# Mutations in an antibody Fv against a plasmid stabilization protein

The target is a plasmid stabilization protein from Acidobacteriota: MSQTSSPAHTKVAFKILFTEDALIDLEIILDYIRADDPEAAARFGNALLNHIELLATFPHIGAPVKQRKRVRKVLHTPVRIYYRIHEAKQIIEILHFWHTARQEPNF

The starting design is an antibody Fv: VH: EVQLVESGGGLVQPGGSLKLSCAASGFTFSDYEMNWVRQAPGKGLEWVARIDNKNYNYDTYYADSVKDRFTISRDDSKNTAYLQMNNLKTEDTAVYYCARFDDDFEELFEYWGQGTLVTVSS VL: QTVVTQEPSLTVSPGGTVTLTCGSSTGAITKYHDINWVQQKPGQAPRGLIGSRGKRISGTPARFSGSLLGGKAALTLSGVQPEDEAEYYCLLETGAGDVFGGGTKLTVL

Structure prediction before any mutation:
């Protein structure tokens, strides 16, 4: 995957920041997996983080969340990643990791 | 420094049309969404329309009160936003402001123009 | 249709503390809502005070603070000055469009 090809206003990778809620969500998910299979928890966590790095390059790939300005969601089965784009500062703010069987978060 | 300057207001009869302009300077216009907000005489602020930047495919959003009559647009090469107002009604009489609302994560800035008066009267 | 509700008017003495509130017809306002606060003095253009996440916009005096209170957004002025007499609007931003509250006229007596 190309990192950047144009100057100025395009293809600069976004900085990724995690909210406290997102960190709590992630720990709960990983703890659930880790209790049964620590190596599966590590693989899932690494794959999830790789997907988040893709968002840093392609922040608009997720579907909009209509209720909240600049919030998008992307699926990493069985977890949905909710994130907010801060375009001017080039920041992706990870809001939640949410199991798809649950009712959507209250934003 | 940063300036937003509205123009194009005036007197128009009901059913008429008018196009407002918002000339921007002092920031990279193409990186930001732009908004129109209006204020009828003696009344509060009413958000009218928003247009996203290129990265959000210039998507547009409208208040229900103006939907299908007003069109927001922009020309990034001229650092200008526009509001085309068609089928104007007396309740559209207001001072119209353009604004760049806060969208920054760590350092917050918000800019408003001085406003331009639109009067819809027979 | 989302309605954003504010107190129509409030009065406070110079040096006092006052809290303005902003409620949404769609339910409780949470830390994930985009609420902005805007000040307007007579004959002037509006001026942003508090932006996303309850943070002060550049140039906003430290006596202004944004917070959440009982499912509403709140703007608190501590040590109110005579020049704070103005109308204050909250703005709820959504992915589908934005809504201003009706405004609170703050009188400093």
């Amino acid at each position: 995957m190309s990192q950047t090809s144009s100057p100025a206003h395009t293809k600069v990778a976004f900085k990724i920041l995690f909210t406290e809620d997102a960190l709590i969500d992630l720990e709960i998910i990983l703890d659930y997996i880790r209790a049964d299979d620590p190596e599966a928890a590590a693989r899932f966590g690494n794959a999830l983080l790789n997907h988040i790095e893709l968002l840093a390059t392609f922040p608009h790939i997720g579907a909009p969340v209509k209720q909240r300005k600049r919030v998008r969601k992307v699926l990493h089965t069985p977890v949905r990643i909710y994130y907010r784009i801060h375009e001017a500062k080039q920041i992706i703010e990870i809001l939640h990791f949410w199991h798809t069987a649950r009712q959507e978060p209250n934003f | 420094e940063v300036q937003l300057v509205e123009s194009g207001g005036g007197l128009v009869q009901p059913g008429g049309s008018l196009k407002l302009s918002c000339a921007a300077s002092g920031f990279t216009f193409s990186d930001y969404e732009m908004n129109w907000v209006r204020q009828a005489p003696g009344k509060g602020l009413e958000w009218v329309a928003r247009i996203d930047n290129k990265n959000y495919n210039y998507d547009t959003y409208y208040a229900d009160s103006v939907k299908d009559r007003f069109t927001i647009s922009r020309d990034d090469s001229k650092n200008t936003a526009y509001l085309q107002m068609n089928n104007l009604k007396t309740e559209d009489t207001a001072v119209y402001y353009c604004a760049r609302f806060d969208d920054d994560f760590e350092e917050l800035f918000e800019y408003w123009g001085q406003g331009t008066l639109v009067t819809v009267s027979s | 249709q989302t309605v954003v509700t504010q107190e129509p008017s409030l009065t406070v003495s110079p040096g006092g503390t006052v809290t303005l509130t902003c409620g949404s017809s769609t339910g409780a306002i949470t830390k994930y809502h985009d609420i902005n606060w805007v000040q307007q003095k007579p004959g002037q253009a509006p001026r942003g005070l508090i932006g996303s996440r309850g943070k002060r916009i550049s140039g906003t005096p430290a006596r202004f603070s944004g917070s959440l209170l009982g499912g509403k957004a709140a703007l608190t002025l501590s040590g109110v000055q005579p020049e704070d007499e103005a109308e204050y609007y909250c703005l709820l931003e959504t992915g589908a469009g934005d809504v201003f509250g009706g405004g609170t006229k703050l009188t400093v007596l």

The site includes a basic loop (K66 to R70), a strand surface carrying L17, R84, H86, I91, E93 and H96, the helical residues D21 and E87 to K89, and the C-terminal tail. Binder residues carry H: for the heavy chain or L: for the light chain, and target residues have no prefix. Numbering is sequential along each chain.

All structures and binding outcomes here are computed, and none has been measured. Each trial modifies the working design, the best so far, and is compared with it.

## Trial 1

L:D34→W + L:G95→E replaces an aspartate that forms a salt bridge with R84 and a glycine whose backbone hydrogen-bonds to that of K66. Predicted binding is weaker, and both mutations are dropped. The variant cannot be placed reliably on the target, so neither the lost charge nor the added bulk can be singled out.

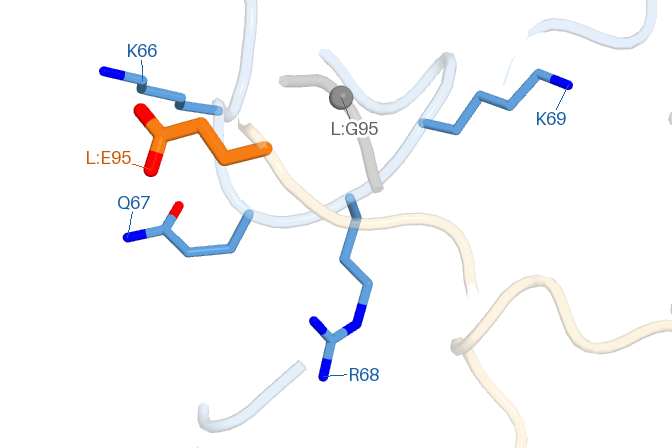
L:G95→E, overlaid on the earlier pose, with the old residue gray, the new one orange and target residues K66 to K69 blue. These views use one predicted model apiece and draw its polar contacts as dashes; the text goes by what most predictions agree on, which may be fewer bonds.

## Trial 2

H:N55→Y + L:K31→R changes an asparagine hydrogen-bonded to E87 and a lysine paired with D21. Predicted binding is stronger, and this becomes the working design. H:Y55 rests against E87, while L:R31 keeps the D21 salt bridge, adds one to D25 and hydrogen-bonds to H96. Arginine's broad guanidinium group may suit these neighboring acids, though either mutation could supply the gain.

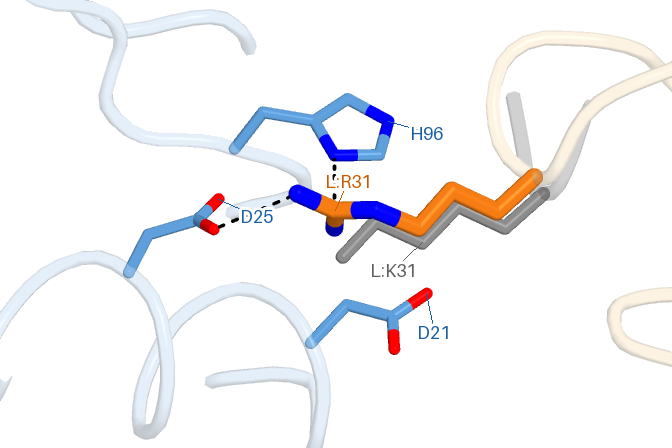
L:K31→R near D21, D25 and H96, with the old binder overlaid on the new pose.

## Trial 3

L:G95→Y puts an aromatic ring on the CDR-L3 glycine, whose backbone now pairs with that of Q67. Predicted binding is far weaker, so glycine stays. No dependable pose emerges. A large ring is probably hard to accommodate where the backbones approach so closely.

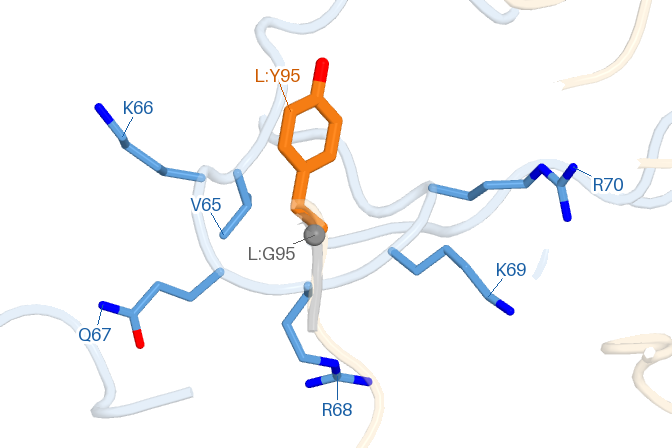
L:G95→Y beside target residues V65 to R70.

## Trial 4

H:Y56→E + H:F105→I + L:G95→Y alters a tyrosine lying against R70, a phenylalanine touching L17 and E93, and the glycine paired with Q67. The set is rejected for weaker predicted binding. H:E56 still touches R70, and H:I105 adds contact with H86 and I91. L:Y95 meets Q67 without the backbone hydrogen bond and, given trial 3, is the likeliest liability.

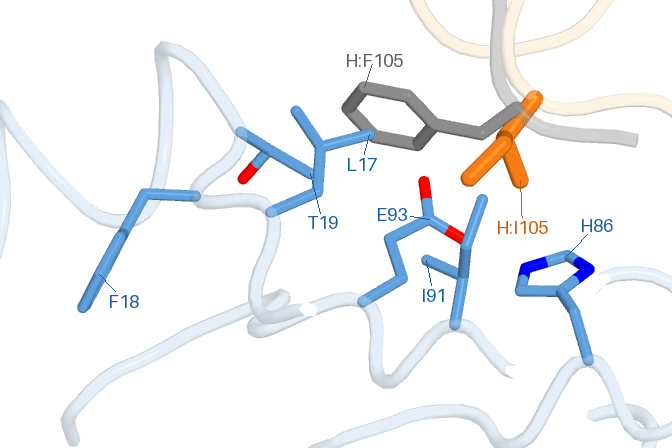
H:F105→I among L17, F18, T19, H86, I91 and E93.

## Trial 5

H:E33→Y + H:F105→V + L:H33→M replaces a glutamate bridging K69 and R70, the phenylalanine on L17 and E93, and a histidine against F107. Predicted binding weakens, and the working design stands. H:V105 adds H86 and I91 to its contacts, and L:M33 touches N106 and F107. H:Y33 lies against R70 without the salt bridges, a plausible cost beside so basic a loop.

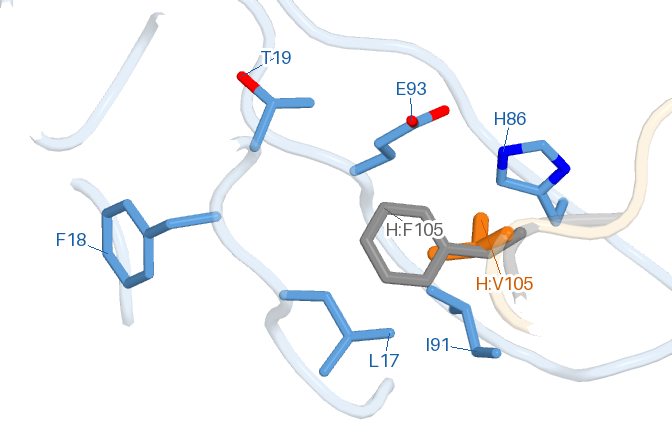
H:F105→V with L17, H86, I91 and E93 nearby.

## Trial 6

H:E106→V removes the charge from a CDR-H3 residue that only grazes L17. Predicted binding is about the same, and glutamate is retained. Valine merely brushes L17 and I91, apparently burying too little surface to matter.

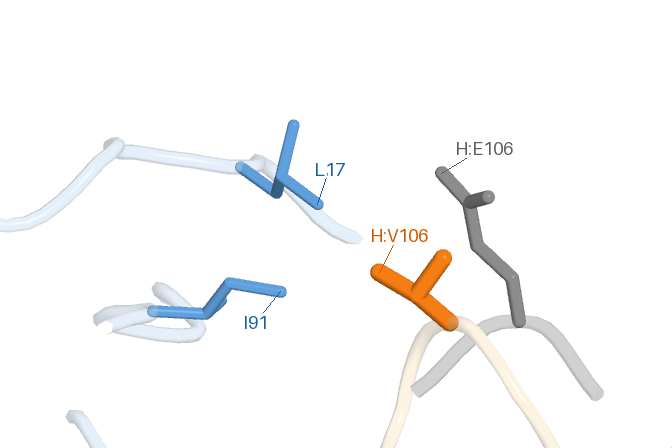
H:E106→V next to L17 and I91.

## Trial 7

L:Y32→D replaces a tyrosine that contacts H96, W98, P105 and F107 and has a backbone hydrogen bond to R68. There is little change in predicted binding, and tyrosine stays. Aspartate gains a salt bridge to R68 and a hydrogen bond to H96, but gives up W98 and P105 and sits near the like-charged D21. L:R31 also loses D25. These effects may roughly cancel.

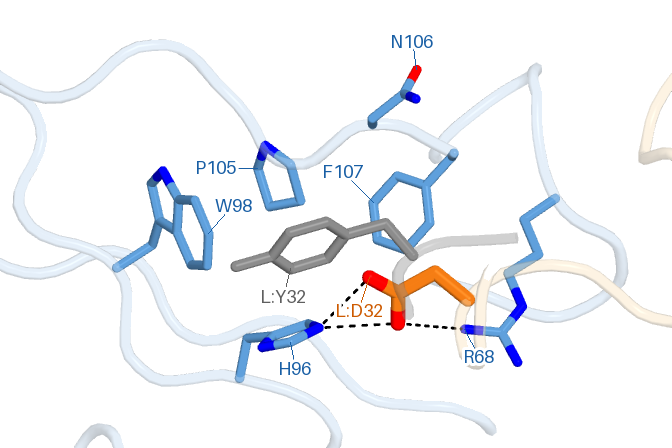
L:Y32→D among R68, H96, W98 and P105 to F107.

## Trial 8

H:F105→P exchanges the CDR-H3 phenylalanine on L17 and E93 for proline. The result is stronger predicted binding, and the mutation is carried forward. Proline nestles against L17, H86 and I91. Elsewhere, H:E106 gains a salt bridge to K15 and H:Y56 a hydrogen bond to the I85 backbone. Isoleucine and valine reach the same patch, so any special advantage of proline may lie in restraining the loop.

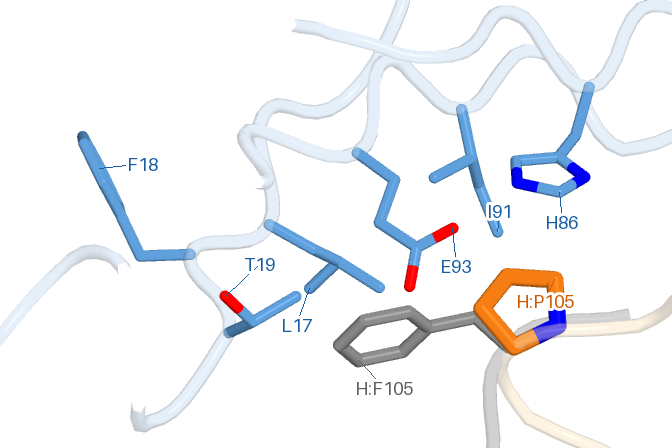
H:F105→P beside L17, H86, I91 and E93.

## Trial 9

H:Y56→Q + L:H33→S changes the tyrosine contacting R70 and I85, and a histidine that touches F107 and hydrogen-bonds to the N106 backbone. Predicted binding is weaker, and neither is kept. H:Q56 holds on to R70 but not I85, L:S33 makes no lasting contact, and H:D52 loses its bridge to R70. Losses on either chain could be responsible.

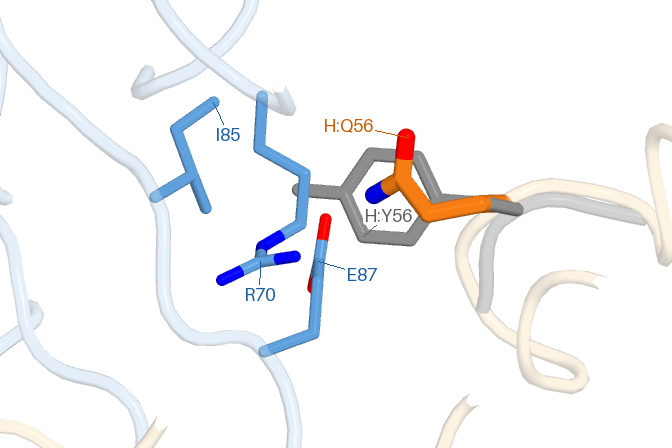
H:Y56→Q near R70, I85 and E87.

## Trial 10

L:G95→K adds a long, positive side chain at the backbone pairing with Q67. Binding is predicted to be weaker, so the mutation is discarded. Lysine touches Q67, but the backbone hydrogen bond disappears. So do the bridges from L:E93 to K69 and H:E107 to K89, although H:D103 gains one to R84. In this setting, the side chain seems to disturb the fit against the basic loop.

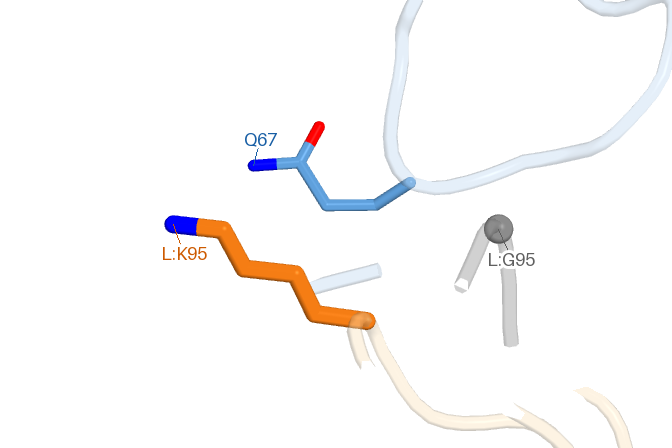
L:G95→K at Q67, with the old binder overlaid on the new pose.

## Trial 11

H:E33→V + H:D52→Y + H:Y56→A replaces residues that all contact R70, with H:E33 also reaching K69 and H:Y56 reaching I85. The variant has weaker predicted binding and is set aside. The pose shifts, leaving H:V33 and H:Y52 grazing A88 and H:A56 against E87. The original cluster probably helps hold the heavy chain on the basic loop.

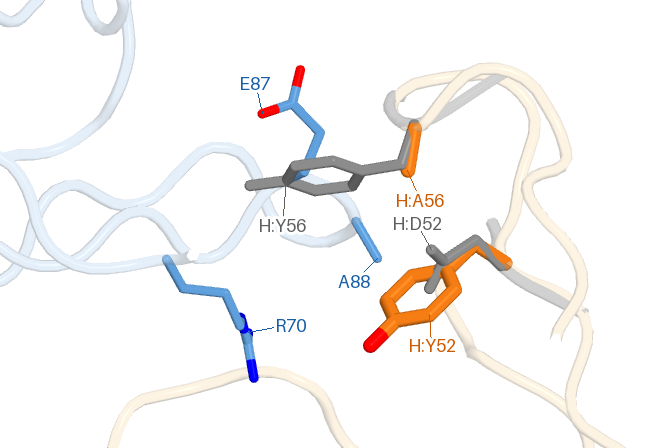
H:Y56→A + H:D52→Y near R70, E87 and A88, with the old binder overlaid on the new pose.

## Trial 12

H:E106→M + L:R31→L + L:G95→R changes the glutamate bridging K15, the arginine on D21 and D25, and the glycine paired with Q67. Predicted binding is much weaker, and none is adopted. H:M106 skims L17 and I91, L:L31 has no stable contact, and L:R95 touches P64 instead of Q67. Losing polar anchors at separate places may explain the size of the drop.

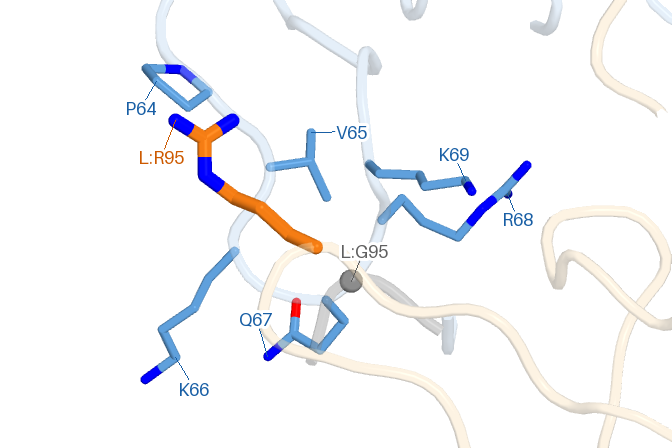
L:G95→R beside target residues P64 to K69.

## Trial 13

L:E93→S removes a CDR-L3 acid that forms a salt bridge with K69. Predicted binding is essentially unchanged, and the working design keeps glutamate. Serine makes no consistent contact. The bridge appears dispensable, perhaps because H:E33 also pairs with K69.

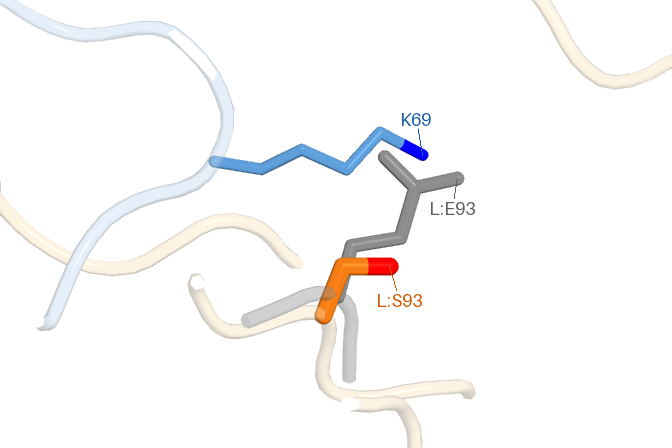
L:E93→S next to K69.

## Trial 14

H:Y56→P + H:P105→S replaces the tyrosine contacting R70 and I85 and the proline on L17, H86 and I91. Predicted binding weakens sharply, and the pair is rejected. The pose is too uncertain for contacts to explain why. Proline might distort CDR-H2, while serine might loosen CDR-H3 and cover the nonpolar patch poorly.

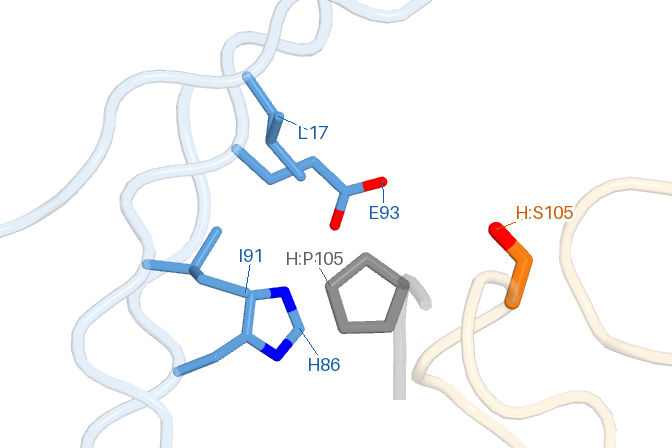
H:P105→S, overlaid on the earlier pose, near L17, H86, I91 and E93.

## Trial 15

H:Y56→D + L:Y32→F + L:T94→S alters the tyrosine on R70 and I85, the tyrosine among H96, W98, P105 and F107, and a threonine grazing Q67 and K69. Predicted binding is stronger, and all three enter the working design. H:D56 forms a salt bridge to R70 as H:D52 loses its own, and L:D98 gains one to K69. L:F32 and L:S94 preserve their predecessors' contacts. Better charge pairing with the loop is a plausible cause, but no mutation is isolated.

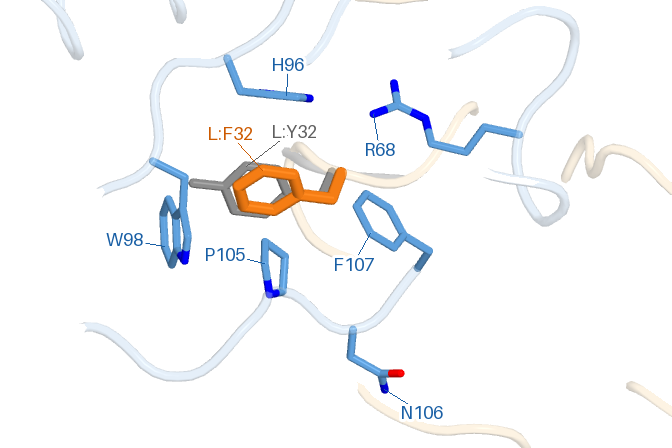
L:Y32→F among R68, H96, W98 and P105 to F107.

## Trial 16

H:E106→Y + L:I35→V + L:G95→K changes the glutamate on K15 and L17, an isoleucine with no regular target contact, and the glycine paired with Q67. Predicted binding holds about level, and the working design stands. H:Y106 trades the K15 bridge for packing against L17 and I91, and L:V35 stays out of contact. Unlike in trial 10, L:K95 keeps the backbone hydrogen bond while lying along K66 to R68, which may be why lysine is tolerated here.

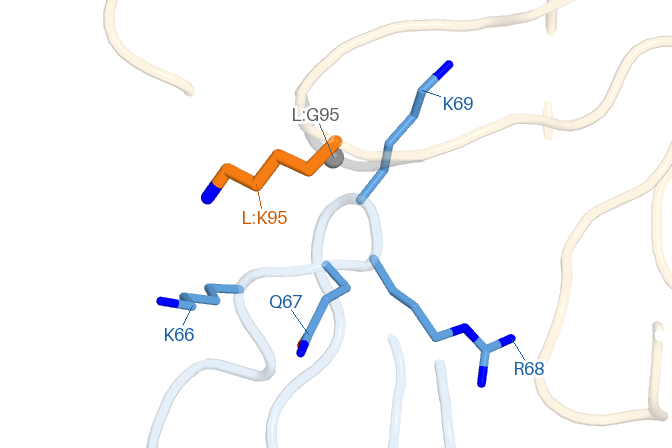
L:G95→K beside K66, Q67, R68 and K69.

## Trial 17

L:D34→S + L:S94→G replaces an aspartate now bridging R68 and R84 and a serine brushing Q67 and K69. Predicted binding comes out weaker, and both are dropped. L:S34 only grazes R68, and L:G94 remains marginal. L:E93 and L:D98 also lose their bridges to K69. The missing acid is the likely cause, though glycine could also loosen CDR-L3.

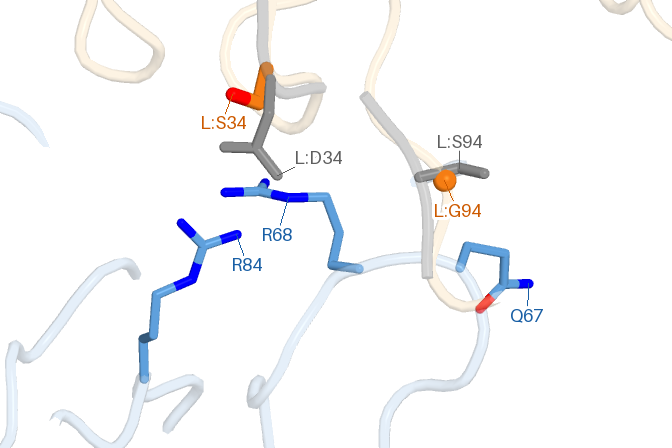
L:D34→S + L:S94→G near Q67, R68 and R84.

## Trial 18

H:D104→E + L:R53→Y + L:G95→S changes an aspartate bridging K89, an arginine paired with E93 but close to the like-charged R84, and the glycine at Q67. Predicted binding is weaker, and the set is not kept. L:Y53 hydrogen-bonds to R84 and E93 and touches T19 and L95, L:S95 retains the backbone pairing, and H:E104 still touches K89. The salt bridges to K89 and E93 are gone, however, which may outweigh the new contacts.

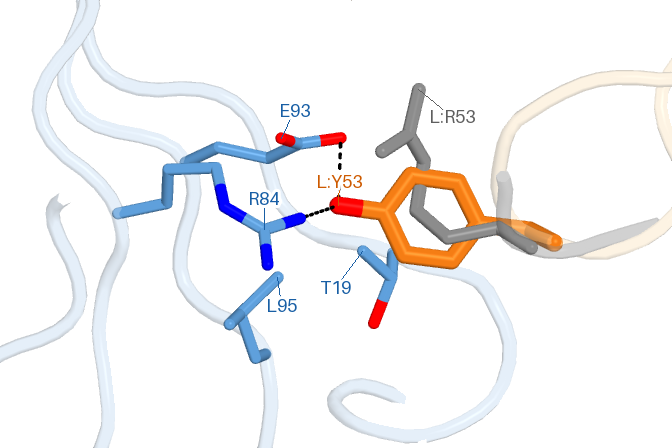
L:R53→Y among T19, R84, E93 and L95.

## The resulting design

The best design overall comes from trial 15: VH: EVQLVESGGGLVQPGGSLKLSCAASGFTFSDYEMNWVRQAPGKGLEWVARIDNKYDNYDTYYADSVKDRFTISRDDSKNTAYLQMNNLKTEDTAVYYCARFDDDPEELFEYWGQGTLVTVSS VL: QTVVTQEPSLTVSPGGTVTLTCGSSTGAITRFHDINWVQQKPGQAPRGLIGSRGKRISGTPARFSGSLLGGKAALTLSGVQPEDEAEYYCLLESGAGDVFGGGTKLTVL

It carries H:N55→Y + H:Y56→D + H:F105→P + L:K31→R + L:Y32→F + L:T94→S, and its predicted binding is far stronger than that of the starting design.

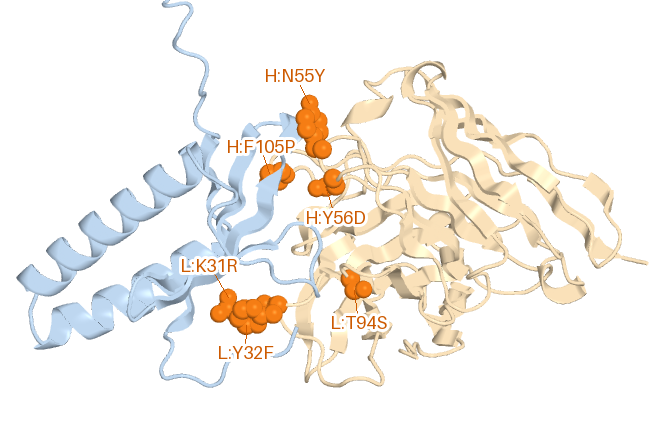
The final complex, with the target pale blue, the binder pale orange and side chains that differ from the start as orange spheres.

## What the target wants from a binder

The predictions favor acids facing the target's basic residues: H:E33 and H:D56 at the K69 and R70 end of the loop, L:D34 between R68 and R84, and H:D104 at K89. They also favor arginines facing its acids, with L:R31 at D21 and D25 and L:R53 at E93. Most of this evidence comes from combined mutations, so individual contributions are uncertain. Not every bridge is needed, as L:E93 can be replaced with little predicted effect.

At H:105, proline is favored over phenylalanine against L17, H86 and I91, the only gain traced to a single mutation. Aromatic rings fit at H:55 against E87 and A88 and at L:32 among H96, W98, P105 and F107, although aspartate is tolerated at L:32.

Glycine is the safest choice at L:95, where the backbone pairs with Q67. Tyrosine and lysine each weaken predicted binding on their own, and lysine is neutral only in a combination that preserves the pairing. The predictions argue against crowding that position, stripping the acids around R68, R70 and R84, or assuming that extra contacts will make up for lost salt bridges.